The target is a protein containing an AraC/XylS-type helix-turn-helix domain, and the sequence shown may be just one domain of it. The site considered here is largely helical and mixes nonpolar side chains with polar and charged ones.

Target sequence: MPAPAEQWASSHGSALVARVLRLIQSDPVRFARLDELTATLHMSERTLRRKLAALGTSFQALLDQARHQQSLHLLHDTRLSISMIAERLGFAESASFRHAFARWTGKRPSDLRR

Starting binder sequence: MSSRSMEDFTELFLALVEKEMARLAAAREGGGEEESEEEEREERRRIWKEANRRLNRFFLLYYSS

In silico complex, binder last:
Amino acid sequence: MPAPAEQWASSHGSALVARVLRLIQSDPVRFARLDELTATLHMSERTLRRKLAALGTSFQALLDQARHQQSLHLLHDTRLSISMIAERLGFAESASFRHAFARWTGKRPSDLRR
Amino acid sequence: MSSRSMEDFTELFLALVEKEMARLAAAREGGGEEESEEEEREERRRIWKEANRRLNRFFLLYYSS
């Protein structure tokens, strides 16, 4: 029998959110593009947007969450430059990553490397 | 703390969301208050934001220690 948490996750759509987050984390550059994500999920953009909105979230919110989590791991566990981290997370420019990071943490990426 | 920390954080995030959604469901049953679809959706948005905020604060405290 599945565990109660797994049953709750299925009935509340947490499985969809988990899958979206794991896909983004597996290839942040590719899955920052909504058309790539929806193709992999085998659903339309409208259907995904509707399902996520019903759960109280959105694709952009989940992308931000995944990028935030992964940035913390990359800053802590690797020696990649800030520029390289931004590129790996699918940001077009490192300035965009720095602004997002400040929004998420109140800190500069360099502050976590001191 | 290794590369599997990213998967651990996703699981923690979802566990926090699950806990808060269960709390909301229990409160609604106990209160008997009528809610519109819009109000329910907004409350779910708040739960997702709060879970994200708690996870980020936990990670920042861990990373700063």

All structures and outcomes here are computed, and none has been measured in an experiment. The binder is a 65-residue minibinder with two helices, and at the start it has no reliable placement on the target. Every mutation is in the binder, and each variant is built on and compared with the reference, the best design so far.

Problem: What do Met6Asn, Phe9Tyr and Glu18Val, all in the first helix, do?

Solution: The predicted standing is about the same, so the reference stays. Two side chains become more polar and one loses its charge, but the binder's position remains uncertain.

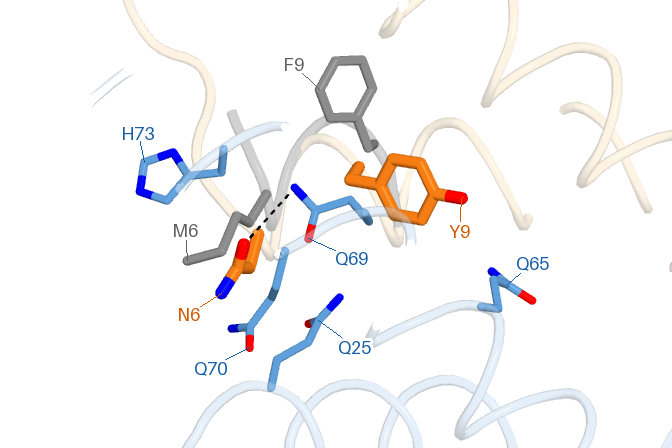
Met6Asn and Phe9Tyr with target Gln25, Gln65 and Gln69, with old side chains gray, new ones orange and target residues blue. The close-ups each come from a single predicted structure, whose polar contacts are dashed; a bond that most other predictions lack is treated as absent in the text.

Problem: What follows from Ser3Arg in the opening loop, with Asp8Asn and Glu18Ala in the first helix?

Solution: The score shows no real change. Making the binder more positive here yields no dependable contacts, and the mutations are dropped.

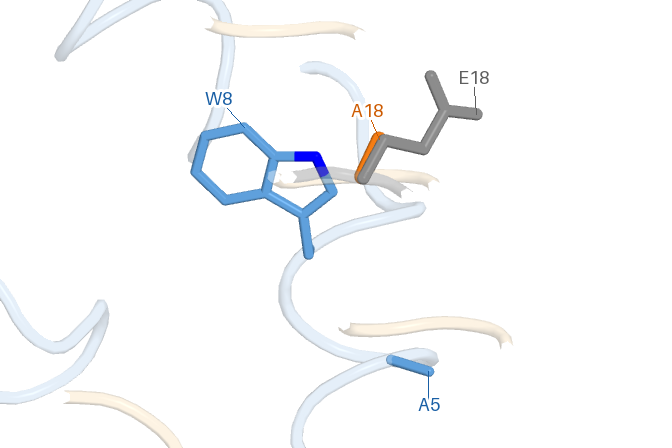
Glu18Ala with target Ala5 and Trp8.

Problem: How does the second helix take Leu55Ser, Asn56Val and Tyr63His?

Solution: The variant is predicted to be about level with the reference, which stays. This reshuffling of polar and nonpolar groups leaves the binder without a settled position.

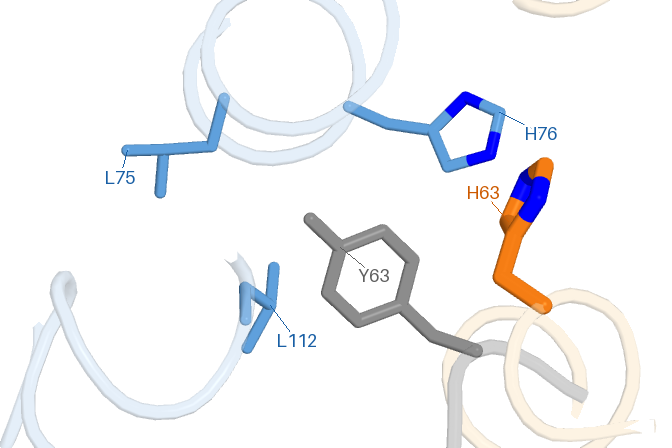
Tyr63His with target Leu75, His76 and Leu112.

Problem: What happens with Met6Tyr and Val17Ala in the first helix and Leu60Ile in the second?

Solution: They are expected neither to help nor to hurt, and are set aside. Adding a ring and altering two aliphatic side chains defines no interface.

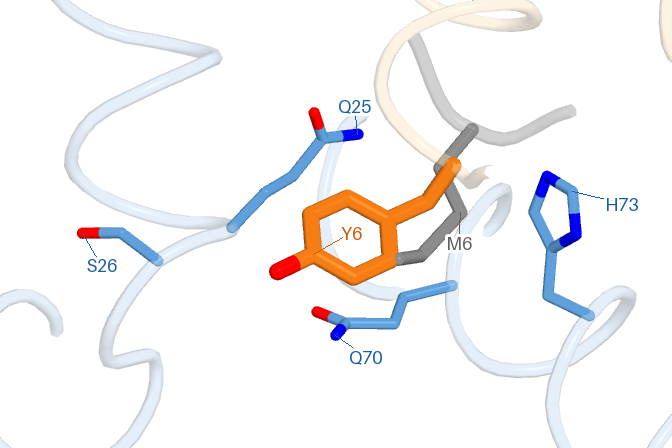
Met6Tyr with target Gln25, Gln70 and His73.

Problem: What about Phe13Asp in the first helix, with Arg41Trp and Leu60Phe in the second?

Solution: This is a predicted loss, and the reference stays. Neither design docks reliably, so contacts cannot explain it, though replacing a hydrophobic ring with aspartate, a poor helix former, may contribute.

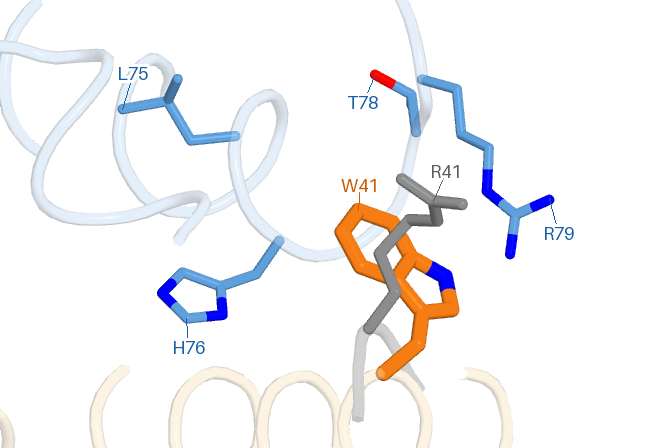
Arg41Trp with target Leu75, His76 and Arg79, with the old binder overlaid on the new pose.

Problem: What comes of Ser5Asp in the opening loop and the helical mutations Met6Asn and Leu60Lys?

Solution: By the score, the variant roughly ties with the reference and is not kept. The added polar groups find no dependable partners.

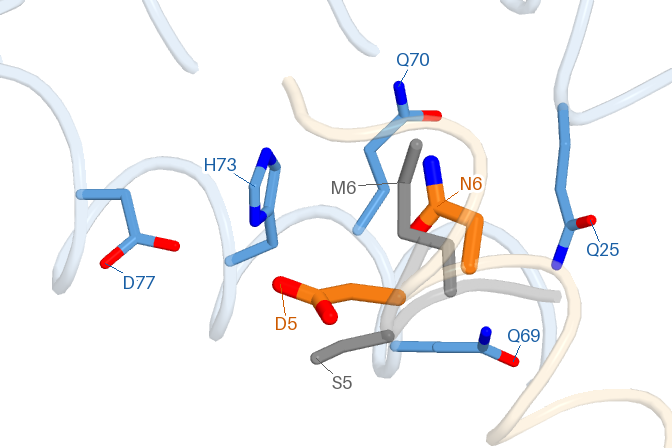
Met6Asn and Ser5Asp with target Gln25, His73 and Asp77.

Problem: How do Ser2Asp and Ser5Lys in the opening loop fare with Phe9Leu in the first helix?

Solution: The prediction hardly moves, and the reference stands. New charges and a smaller hydrophobic side chain leave the placement unresolved.

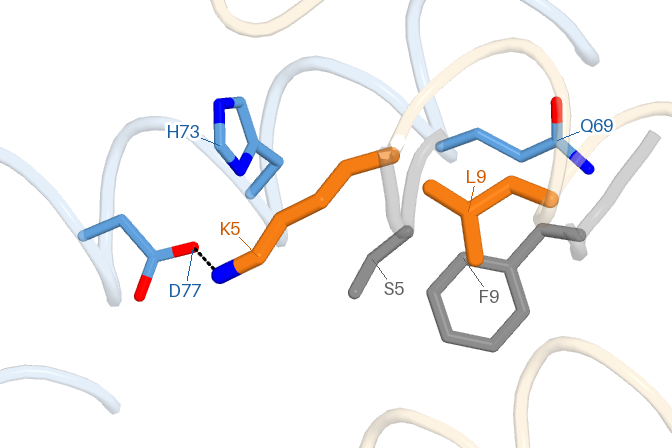
Phe9Leu and Ser5Lys with target Gln69, His73 and Asp77.

Problem: What do Phe9Lys, Thr10Ala and Glu18Asp do in the first helix?

Solution: They are expected to hurt, and are discarded. Another hydrophobic ring gives way to a charge, but without a trustworthy pose the cause is unknown.

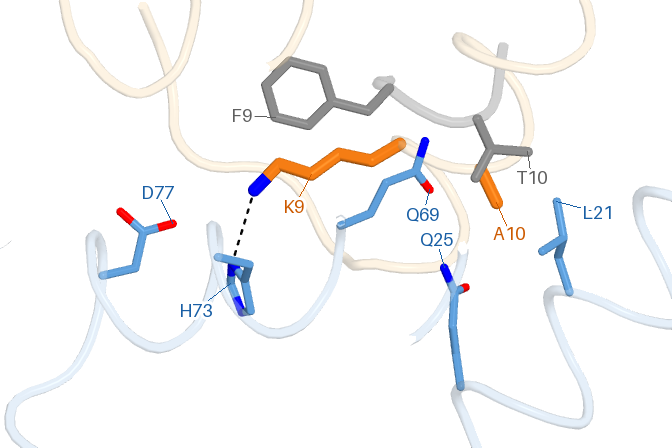
Thr10Ala and Phe9Lys with target Leu21, Gln25 and Gln69.

Problem: What is the effect of Arg41Leu, Asn56Asp and Phe59Ala along the second helix?

Solution: They bring a predicted gain and form the new reference. The binder now has a defined pose. Its Leu41 rests against target Ala54, a nonpolar match, while its Asp56 packs against target His68 and hydrogen-bonds to it, as a carboxylate readily can with histidine. Binder Ala59 only grazes target Gln69 and Leu72, so removing the ring may let the helix approach. No one mutation can be given the credit.

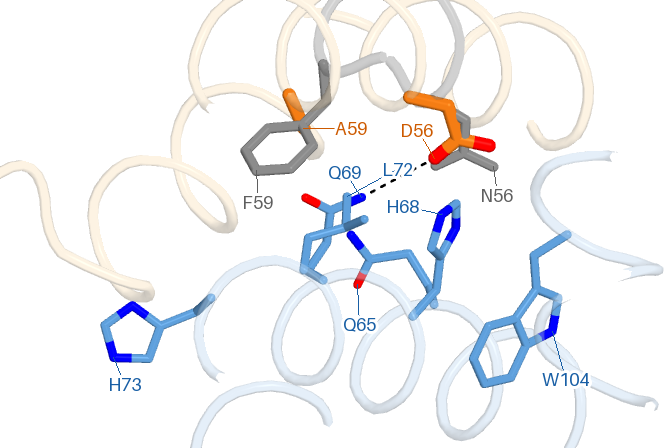
Asn56Asp and Phe59Ala with target His68, Gln69 and Leu72.

Problem: What happens with Glu18Lys in the first helix and Ala59Ile in the second?

Solution: The pair is predicted to destabilize the complex and is dropped. Binder Glu18 only brushes target Trp8 in the reference, and Ala59 is similarly light on target Gln69 and Leu72, yet the variant loses its defined pose. Isoleucine may be too bulky, which fits the uncertain poses with phenylalanine there, but the charge reversal could also be responsible.

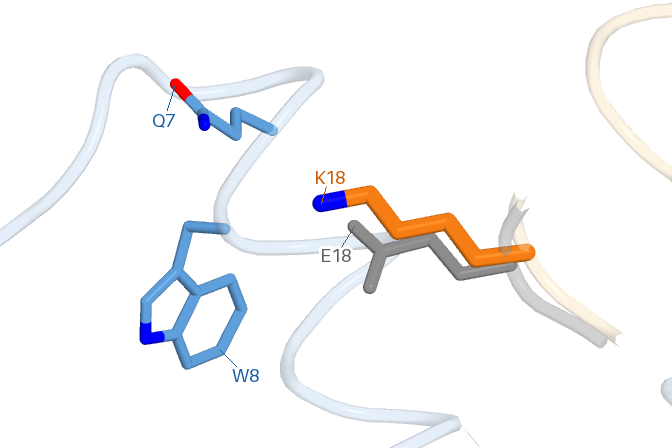
Glu18Lys with target Gln7 and Trp8.

Problem: How does Glu11Asp in the first helix fare with Arg45Leu and Asp56Ser in the second?

Solution: The variant is inferior by the score, so the reference stays. There, binder Glu11 forms a salt bridge with target Arg22, binder Arg45 lies against target Gly56, and binder Asp56 bonds to target His68. With all three changed, the placement becomes uncertain again. The shorter side chains may fail to reach their partners.

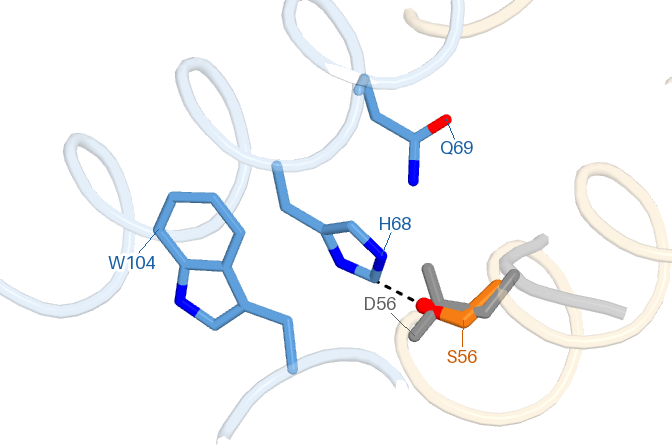
Asp56Ser with target His68, Gln69 and Trp104.

Problem: What do Met6Phe in the first helix and Trp48Met in the second do?

Solution: The result is a large predicted gain, and both are carried forward. Binder Met6 lies against target Gln69, Gln70 and His73, whereas Phe6 contacts target Gln25, Ala66 and Gln69, offering a flat surface to the glutamines.

Binder Trp48 touches target Trp8, Val17, Gly56 and Thr57 and hydrogen-bonds to the backbone of target Leu55. Met48 keeps only the Gly56 and Thr57 contacts, where a slimmer, flexible side chain may fit more easily. Binder Asn52 also gains packing with target Gln65, while binder Thr10 loses its hydrogen bond to target Gln25. A design can thus improve in prediction while giving up hydrogen bonds.

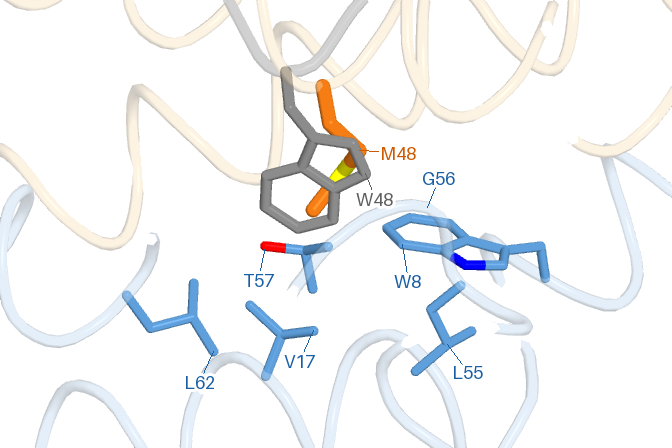
Trp48Met with target Trp8, Gly56 and Thr57.

Problem: What follows from Phe6Tyr in the first helix, with Leu41Tyr and Leu55His in the second?

Solution: A large loss is predicted, and the reference stays. The pose shifts. Binder Tyr6 keeps target Gln25 but trades Ala66 and Gln69 for Gln70, and binder Tyr41 meets target Ala53 instead of Ala54. Binder His55 touches target Gln69, as leucine does.

Elsewhere, binder Asp56 loses a hydrogen bond to target Gln69, and binder Val17 and Met21 leave target Trp8, although binder Leu60 gains target Lys107. The larger, more polar tyrosines may fit poorly beside the target's alanines, but neither is tested alone.

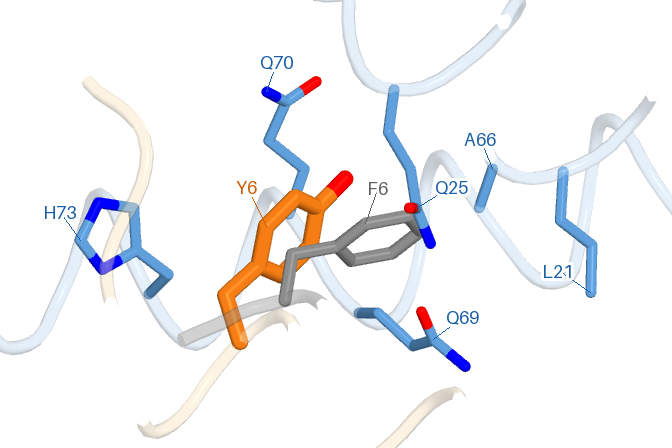
Phe6Tyr with target Gln25, Ala66, Gln69 and Gln70.

Problem: What about Glu11Lys and Glu20Gly in the first helix, with Asn52Ala in the second?

Solution: Together they are expected to help, and the variant becomes the reference. Binder Glu11, by now only grazing target Arg22, gives way to a lysine with no lasting contact, and position 20 has none either way. Binder Ala52 touches target Gln65 more lightly than asparagine does, and binder Thr10 loses target Leu21. These contacts do not explain the gain, though alanine's preference for helices may contribute.

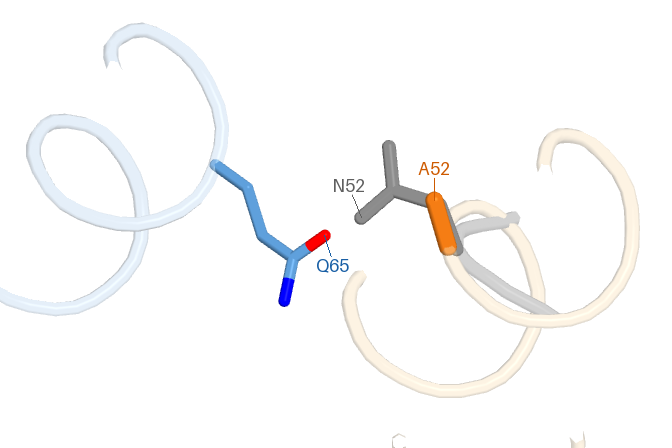
Asn52Ala with target Gln65.

Problem: What comes of Ser5Thr and Ser65Gln in the terminal loops, with Phe9Tyr in the first helix?

Solution: The variant scores as inferior and is not kept. Binder position 5 stays free of steady contacts, and Tyr9 only skims target Gln69, like the phenylalanine it replaces. Binder Gln65 loses the serine's faint touch on target His76. Binder Thr10 regains target Leu21, but binder Phe6 loses that residue and binder Leu55 loses target Gln65, which may be the greater cost.

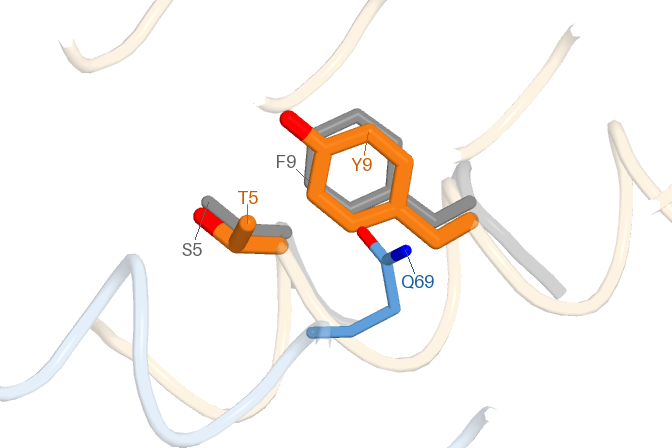
Phe9Tyr and Ser5Thr with target Gln69.

Problem: What comes of Arg4Phe in the opening loop, with Phe9Tyr and Ala22Glu in the first helix?

Solution: They are predicted to stabilize the complex and are kept. Where binder Phe9 only skims target Gln69, Tyr9 now packs against it and hydrogen-bonds through to target Gln65, a bond that phenylalanine's side chain cannot make. Binder Phe4 lightly touches target Gln69, whereas the arginine has no steady partner, and position 22 has none before or after. Binder Ala52 gains packing with target Gln65, while binder Leu55 loses target Gln65 and Gln69.

Phe9Tyr has now appeared in a neutral, a losing and a winning variant, so any benefit seems to depend on its surroundings.

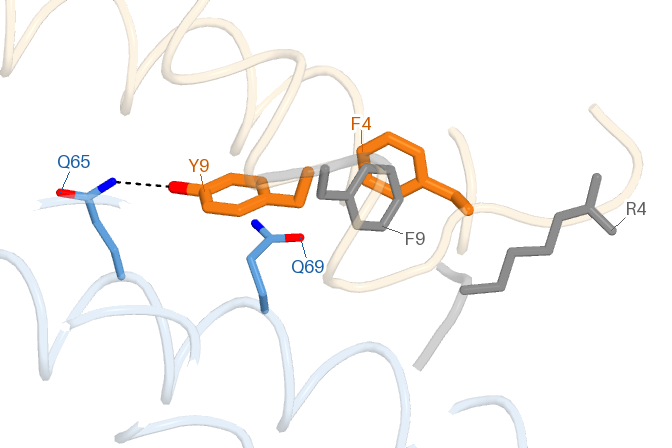
Phe9Tyr and Arg4Phe with target Gln65 and Gln69.

This last variant is the best overall, far superior to the start by the score, with a confidently predicted interface.

Final binder sequence: MSSFSFEDYTKLFLALVEKGMERLAAAREGGGEEESEEEELEERRRIMKEAARRLDRFALLYYSS

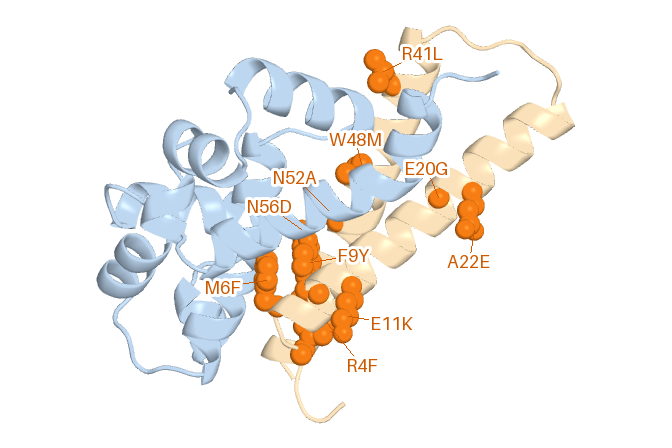
The whole final complex, with the target pale blue, the binder pale orange and side chains that differ from the start as orange spheres.

For this target, the predictions favor a largely nonpolar face on the binder's first helix. Binder Phe6 covers target Leu21, Gln25, Ala66 and Gln69, binder Phe13 meets target Leu21 and Gln65, and binder Thr10 and Leu14 cover target Ala18, with Leu14 also reaching Ser14 and Val17. Binder Tyr9 adds a hydrogen bond to target Gln65, and binder Glu7 a salt bridge to target Arg22.

On the second helix, they favor aliphatic side chains at binder Leu41, against target Ala54, and Met48, against target Gly56 and Thr57. The long binder Arg44 bonds to the backbone of target Ala54, while Arg45 rests on target Gly56. Small alanines suit binder positions 52 and 59, and Asp56 supplies hydrogen bonds to target His68 and Gln69. At the far end, binder Leu60 packs against target Thr105, Lys107 and Leu112, and binder Tyr63 against target Leu72, His73 and His76.

The predictions argue against bulk at binder positions 41, 48 and 59, tyrosine at 6, serine at 56, and charges replacing the rings at 9 and 13. Each of these preferences is inferred from mutations made in groups.